Reading a minibinder interface through its substitutions

The target was a polyketide cyclase/dehydrase, with this sequence: MAGTTVVERTERIAATPEELQRRLADLPGWIDWSPWEGLDPDLHREYSGEPGTVGSSYAWSGNRKAGAGRMEVTAVDPDGVGIALDFTKPFRSTNAIRFVLTPEGDGTRVIWRMEGPRTLMTRLFNVEKLVGPDFEKGLRQLKQVVEG

The starting design was a 69-residue minibinder: NDSGISPPLYAFLSGLFVGPESDEEAKAMLRRVARWLREYIREYEDDPDSAGMVRTARRQLRKAERFLQ

Predicted starting complex, target first:
């Protein structure tokens, strides 16, 4: 069945939406919290554009565990950050990431949402179960960096 | 946490969307997935820091092989 594959996880973080927006749009700063760090100690990284702005980007190329791909900030607005996530190795894919930031008490509820095409492969492998734990880990690490 | 294959595996599983236009193309790409997973397992099976990732890769390989049978 055609459609969209969605992976979504949520965490509450004791920081303002504005502070979280700045950290999420700061692609070089992702190395402090990203769940995908440490996969290749010799990872090749390239950054372009001004961190935190729309159009800024990050490209990586690494070993079989890290693959290769690119992120580009597509939106920075009061309620979130949009990021295009494109993989090139081992195979090409296109995905849309959205972080949704909602004030909640004296902190912020952060939703990490990713959308991509729904196919035989995403159904066969139950992609939500493969990727969701990474999102949970990343949000918890972001929480630690921000609150600690 | 056993999520250690996620970015390359997700790209693998989601990226096939651009290619296949038929069931045969989908199966051909799934055979490439299985081959990639076997190579991944072979490369990292003796690395203790990759045990979770390898376990995940083995599970996905079994799914692919069953589907292709």
């Amino acid at each position: 069945m055609a459609g969209t594959t969605v992976v979504e996880r949520t965490e509450r973080i004791a920081a303002t939406p504005e502070e979280l927006q700045r950290r999420l749009a700061d692609l070089p700063g992702w190395i402090d919290w990203s769940p995908w760090e440490g996969l290749d100690p010799d990872l090749h990284r390239e950054y372009s554009g001004e961190p935190g702005t729309v159009g800024s980007s990050y490209a990586w190329s690494g070993n079989r565990k890290a693959g290769a791909g690119r992120m580009e900030v597509t939106a920075v607005d009061p309620d979130g950050v949009g990021i295009a996530l494109d993989f090139t190795k081992p195979f090409r894919s296109t995905n849309a990431i959205r972080f949704v930031l909602t004030p909640e008490g004296d902190g912020t509820r952060v939703i990490w949402r990713m959308e991509g095409p729904r196919t035989l492969m995403t159904r066969l492998f139950n992609v939500e179960k493969l990727v969701g734990p990474d999102f949970e880990k990343g949000l918890r690490q972001l929480k630690q960096v921000v609150e600690g | 946490n056993d999520s250690g294959i996620s970015p390359p595996l997700y790209a693998f599983l989601s990226g096939l969307f651009v290619g296949p236009e038929s069931d045969e193309e989908a199966k051909a790409m799934l055979r490439r997935v299985a081959r990639w997973l076997r190579e991944y397992i072979r490369e990292y099976e003796d690395d203790p820091d990759s045990a979770g990732m390898v376990r995940t890769a083995r599970r996905q390989l079994r799914k692919a092989e069953r589907f292709l049978q």

The site combined an oily patch, formed by the target's Met121, Leu124, Phe125 and Leu130, with a neighboring surface around Phe87, Pro90 and Phe91 and a positively charged loop carrying Arg64 and Lys65. All three of the binder's helices touched it. The structures and effects described here came from computer prediction, and real binding may differ. Each step made substitutions in the current lead, the best binder up to that point.

The first step combined Tyr40Arg and Gln60Phe, and the variant lost to the starting design on predicted affinity. Tyr40, in the binder's second helix, had rested against the target's Arg64 and Lys65, while Gln60, in the third, had met the target's Phe125 and Leu130. The variant could not be placed reliably. An arginine facing two positive residues may have been repelled, but either substitution could have been responsible.

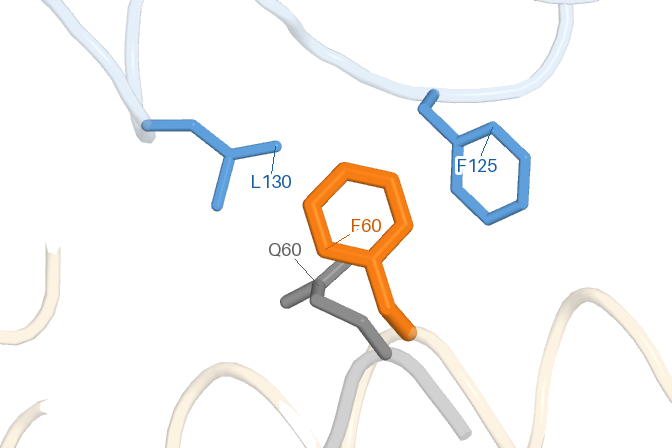
Gln60Phe, with the old side chain in gray, the new one in orange, and the target's Phe125 and Leu130 in blue. Throughout, dashed lines are the polar contacts of just the one model drawn; a bond that most other predictions lack is treated as absent in the text.

For Tyr10Met with Leu13Trp, both in the first helix, the predicted change in binding was negligible, so the lead stayed. Methionine gave up the tyrosine's hydrogen bond to the target's Asn95 but reached its Trp36 and Phe87. Tryptophan touched the target's Val127, whereas leucine had touched Phe125. The new nonpolar contacts may have offset the losses.

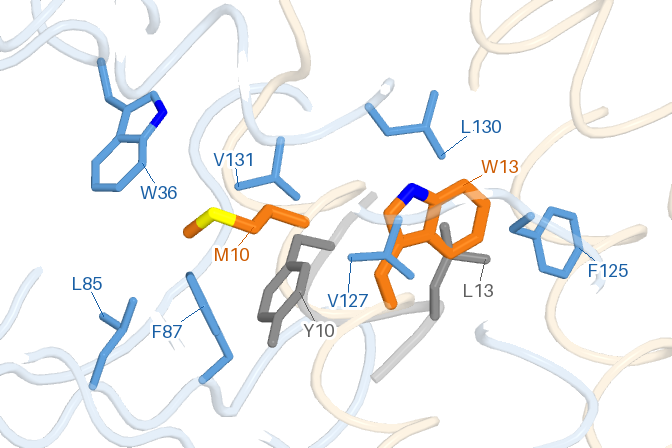
Tyr10Met and Leu13Trp among target residues including Trp36, Phe87, Phe125 and Val127.

Versus the current lead, the variant with Tyr44Asp and Gln60Trp was predicted to be the weaker binder. In the second helix, aspartate traded the tyrosine's packing against the target's Arg64 and Lys65 for a salt bridge to Lys65. Tryptophan kept the glutamine's neighbors, but the binder shifted, and its Leu16 left the target's Phe91. Making room for the large ring may have disturbed the fit.

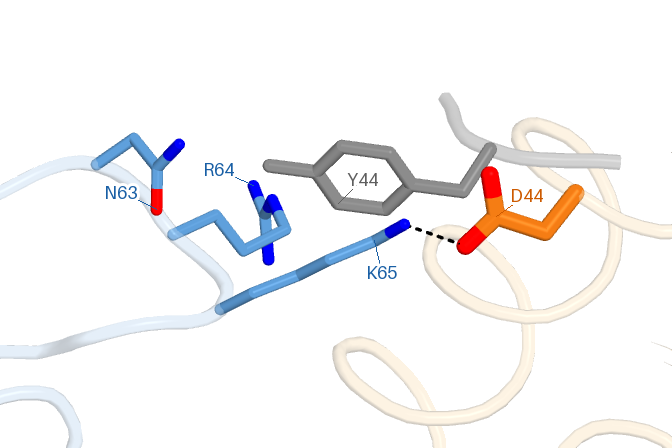
Tyr44Asp beside the target's Asn63, Arg64 and Lys65.

Computationally, the binder carrying Tyr40Asp alone bound less favorably than the current lead, and its position on the target became uncertain. A negative charge might seem a natural partner for the target's Arg64 and Lys65. The result suggested that the tyrosine's broad ring, lying against those long side chains, offered something a short acid could not.

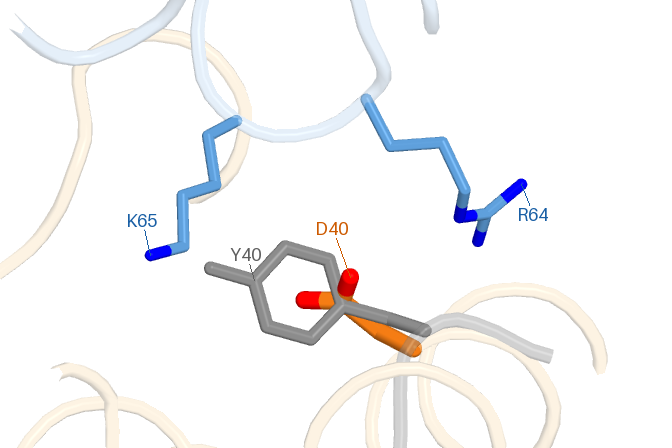
Tyr40Asp with the target's Arg64 and Lys65.

Gln60Val was evaluated next, and the prediction was neutral. Valine kept contact with the target's Phe125 but no longer reached Leu130, while the binder's Lys63 gained a hydrogen bond to the backbone of the target's Leu124. Glutamine therefore seemed dispensable, although it stayed in the lead.

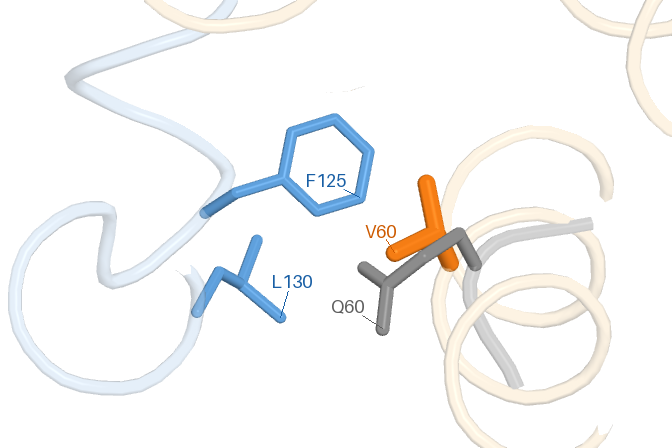
Gln60Val beside the target's Phe125 and Leu130.

Against the current lead, Gln60Arg with Lys63Leu lost on predicted affinity. Both original third-helix residues had leaned on the target's Phe125. A charged arginine may have suited that oily surface poorly, but no dependable bound structure emerged, and the two effects could not be separated.

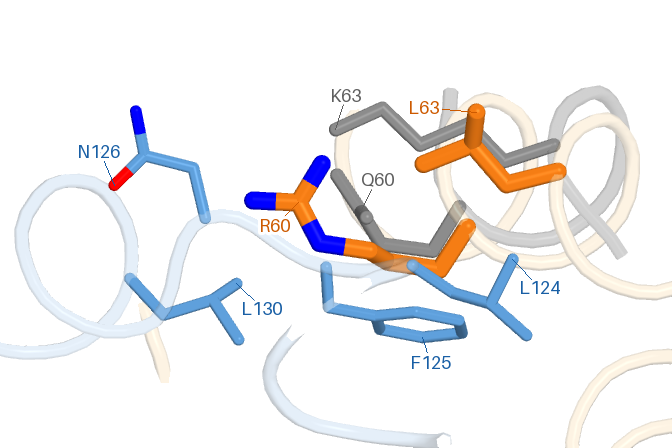
Gln60Arg and Lys63Leu with the target's Leu124, Phe125, Asn126 and Leu130.

For Pro8Ala with Phe17Gln, predicted binding increased, and this variant became the current lead. In the first helix, Pro8 had nestled against the target's Lys65, Ala66, Gly67 and Pro90. Alanine touched less of that surface but formed a backbone-to-backbone hydrogen bond with Lys65, plausibly because it has the amide hydrogen that proline lacks. In the following loop, Gln17 only grazed the target's Pro117 and Thr119, where phenylalanine had packed. The binder's Ile5 and Leu13 also gained backbone hydrogen bonds, to the target's Asp134 and Thr119 respectively. Neither substitution could be credited alone.

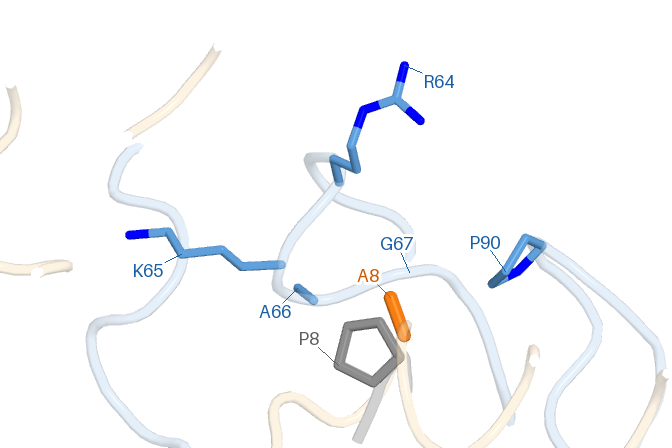
Pro8Ala beside the target's Arg64, Lys65, Ala66, Gly67 and Pro90.

The Ile5Ser variant was expected to bind about as well as the new lead and was not kept. In the loop before the first helix, isoleucine had touched the target's Leu130 and Val131 and used its backbone to bond with Leu130 and Asp134. Serine still touched Leu130 and hydrogen bonded to Asp134, so a large oily side chain seemed unnecessary here.

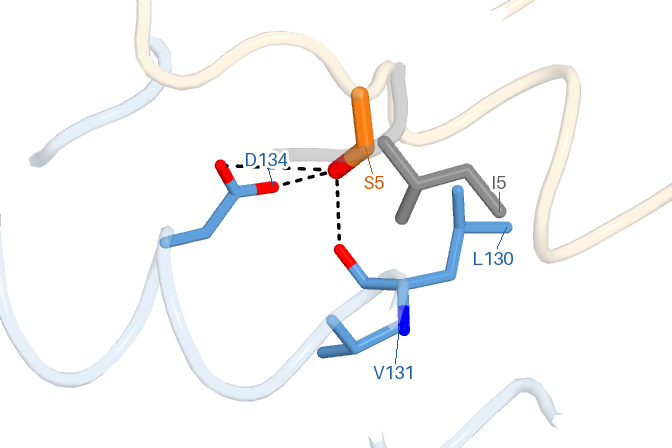
Ile5Ser near the target's Leu130, Val131 and Asp134.

Computationally, the binder carrying Val33Tyr and Phe67Tyr bound comparably to the current lead, which stayed in place. Tyr33, in the second helix, met the target's Met121 and Phe125 just as valine had. Tyr67, in the third, added a hydrogen bond to the backbone of the target's Leu124 and contact with Phe125. The new bond may only have repaid the cost of taking a hydroxyl out of water.

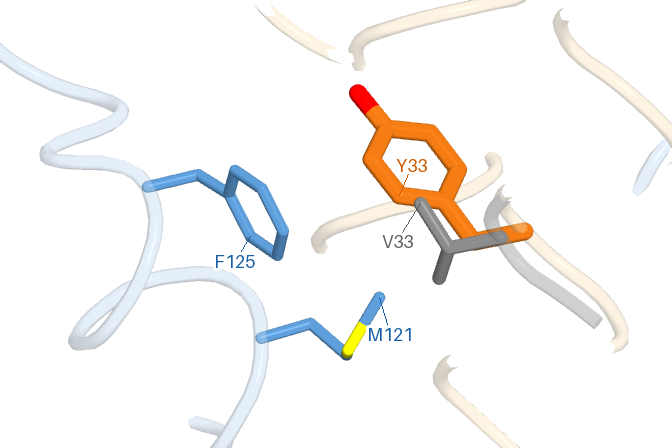
Val33Tyr beside the target's Met121 and Phe125.

The prediction for Trp36Gln with Phe67Val was strongly unfavorable. Trp36, in the second helix, had spanned the target's Arg64 and Pro90, and Phe67 had rested on the target's Leu124. With both rings gone, the binder found no convincing placement. Lost aromatic packing was a likely cause, though each position's share remained unknown.

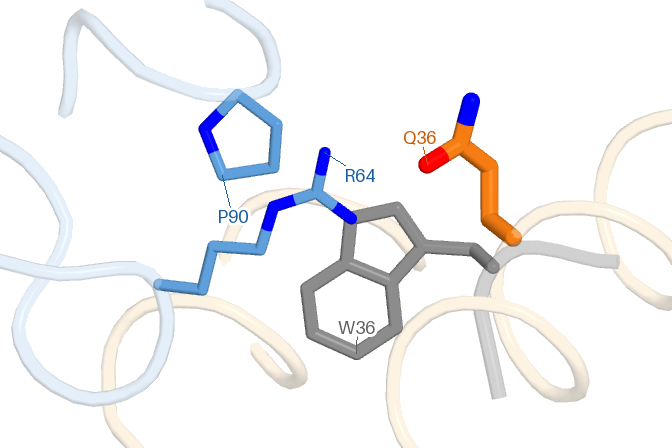
Trp36Gln with the target's Arg64 and Pro90.

Against the current lead, Phe12Ala with Met53Leu won on predicted affinity, and both were carried forward. Alanine gave up much of the first helix's ring packing against the target's Pro90 and Phe91. In the third helix, leucine touched the target's Lys65, whereas methionine had touched Leu39. Meanwhile, the binder's Ser6 and Leu16 gained hydrogen bonds to the target's backbone at Lys65 and Arg92 respectively. Removing a bulky ring may have let the chain settle more closely, but the leucine could also have contributed.

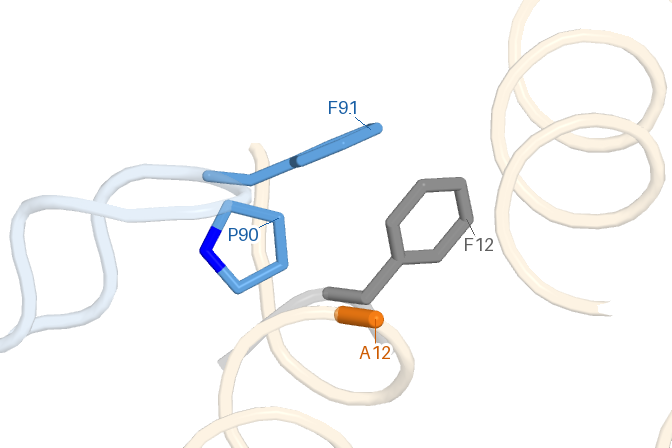
Phe12Ala beside the target's Pro90 and Phe91.

With Gly19Glu, computed binding increased, and the substitution joined the lead. Glycine, in the loop between the first two helices, had made no lasting contact. Glutamate lay against the target's Thr119, hydrogen bonded to the backbone of Leu120 and formed a salt bridge with Arg123. Nearby, the binder's Gln17 engaged the target's Ser93, Thr94 and Pro117. This gain belonged to a single substitution, whose reach and negative charge apparently anchored the loop.

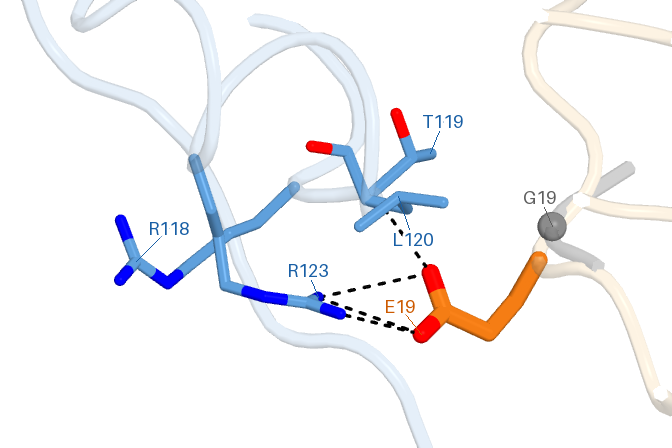
Gly19Glu with the target's Arg118, Thr119, Leu120 and Arg123.

Versus the current lead, the variant with Leu30Glu and Arg32Val was predicted to be a far weaker binder. Leu30, in the second helix, had fitted against the target's Met121, Leu124 and Phe125. Glutamate abandoned that patch for a salt bridge to the target's Arg123, and valine lost the arginine's contact with the target's Phe91. The charge pair was probably poor compensation for the lost hydrophobic packing.

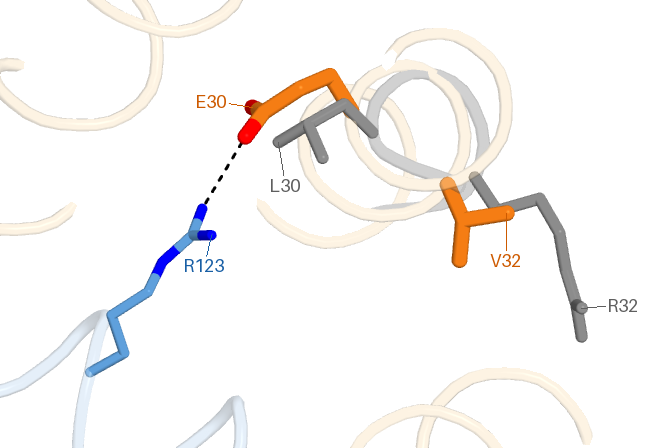
Leu30Glu and Arg32Val with the target's Arg123, the old binder overlaid on the new pose.

Computationally, the binder carrying Arg32Glu and Tyr44Glu bound much like the current lead and was set aside. Glu32 only brushed the target's Phe91. Glu44 still touched the target's Lys65 but lost the tyrosine's hydrogen bonds to that loop's backbone. Neither original residue seemed essential, which pointed toward Leu30Glu as the main problem in the previous step.

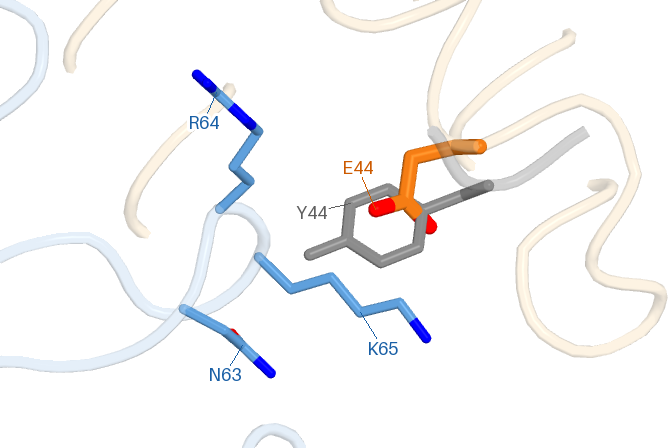
Tyr44Glu beside the target's Asn63, Arg64 and Lys65.

Tyr44Trp and Thr56Val were evaluated together, and the predicted effect was neutral, leaving the lead unchanged. Tryptophan lay against the target's Asn63 and Lys65 without the tyrosine's hydrogen bonds, again suggesting that these were optional. Position 56, in the third helix, scarcely reached the target's Leu130 with either side chain.

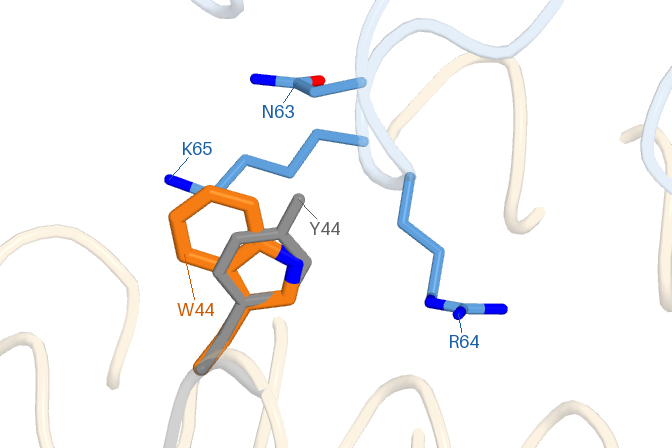
Tyr44Trp beside the target's Asn63, Arg64 and Lys65.

Val33Lys with Ser50Gln tied with the current lead on predicted affinity and was not retained. Lysine kept the valine's contacts with the target's Met121 and Phe125 and added Phe91, presumably through its hydrocarbon stem. In the loop before the third helix, glutamine replaced the serine's hydrogen bond to the target's Lys65 with simple packing, and the binder's Asp47 lost its salt bridge there. Gains and losses may have balanced.

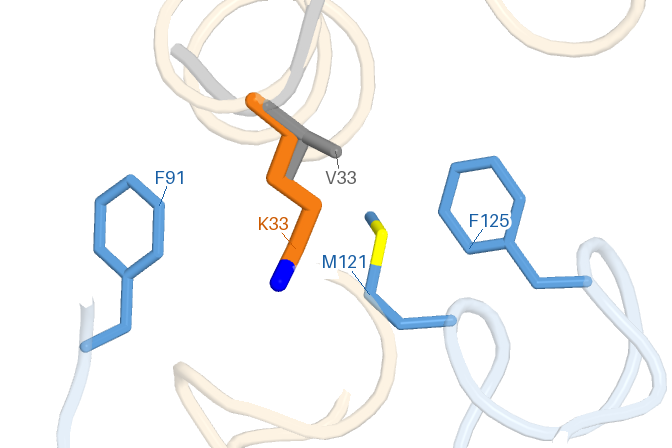
Val33Lys among the target's Phe91, Met121 and Phe125.

For Ser3Ala with Gly15Ile, predicted binding fell sharply. Position 3, in the opening loop, remained on the fringe of the target's Pro133 and Asp134. Isoleucine, just past the first helix, pressed against the target's Phe91 and Met121, which glycine had only skimmed, and the binder's Ser14 lost its hydrogen bond to the target's Ser93. This turn may have needed glycine's small size or backbone freedom, although Gly15Ile was not tested alone.

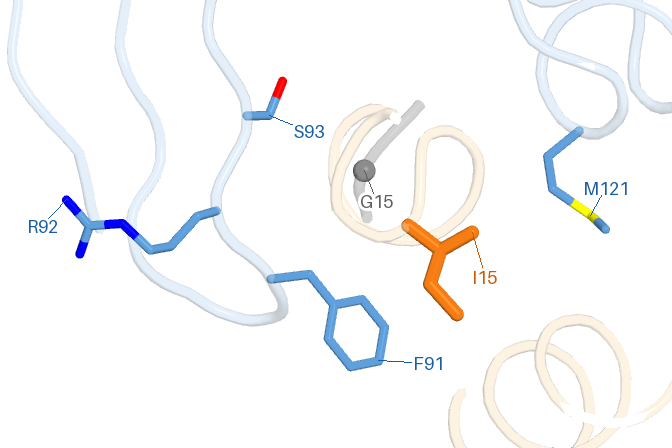
Gly15Ile with the target's Phe91, Arg92, Ser93 and Met121.

Versus the current lead, the variant with Gly4Glu and Glu19Ser was expected to be a much weaker binder. In the opening loop, Gly4 had lightly touched the target's Leu130, Pro133 and Asp134, whereas glutamate found no stable partner. Ser19 lost the hold on the target's Thr119, Leu120 and Arg123, and the binder's Pro20 left Leu120 too. That agreed with the earlier benefit of Glu19, though losing Gly4 may have added to the cost.

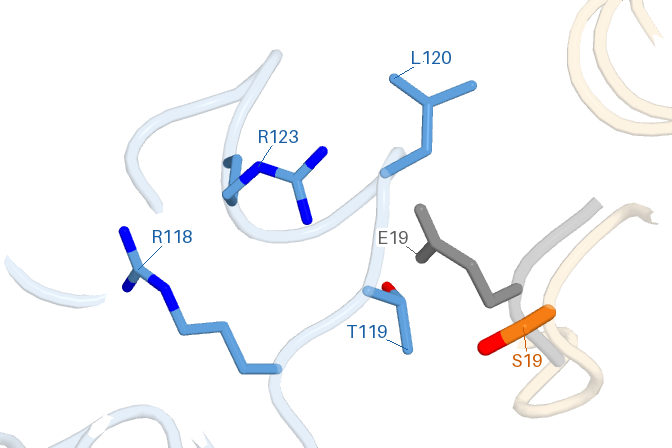
Glu19Ser with the target's Arg118, Thr119, Leu120 and Arg123.

The best design overall carried Pro8Ala, Phe12Ala, Phe17Gln, Gly19Glu and Met53Leu. It was predicted to bind far better than the start, with a confidently modelled interface.

Its sequence was: NDSGISPALYAALSGLQVEPESDEEAKAMLRRVARWLREYIREYEDDPDSAGLVRTARRQLRKAERFLQ

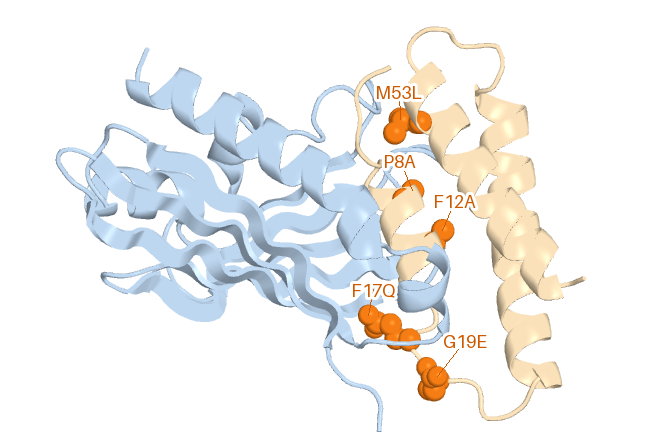
The whole final complex, with the target in pale blue, the binder in pale orange and the side chains that differ from the start as orange spheres.

For this target, the predictions favored a binder with hydrophobic and aromatic anchors: Leu30 on the target's patch of Met121, Leu124 and Phe125, Tyr40 along the target's Arg64 and Lys65, and rings at binder positions 36 and 67. Of these, only position 40 was tested alone. They also favored glutamate at binder position 19, within reach of the target's Arg123 and Leu120 backbone. Around the first helix, small residues seemed to allow hydrogen bonding close to the target, with alanines at 8 and 12 (introduced alongside Gln17 and Leu53) and glycine at 15.

Binder positions 5, 32, 33 and 44 accepted quite different side chains in at least some variants, and position 60 accepted valine. The changes to avoid, mostly inferred from paired substitutions, were charge at 30 or 40, bulk at 15, a short side chain at 19, an aromatic or arginine at 60, and removing the rings at 36 and 67 together. A new salt bridge was favored where it added to the interface, and fared poorly in variants where it replaced existing packing.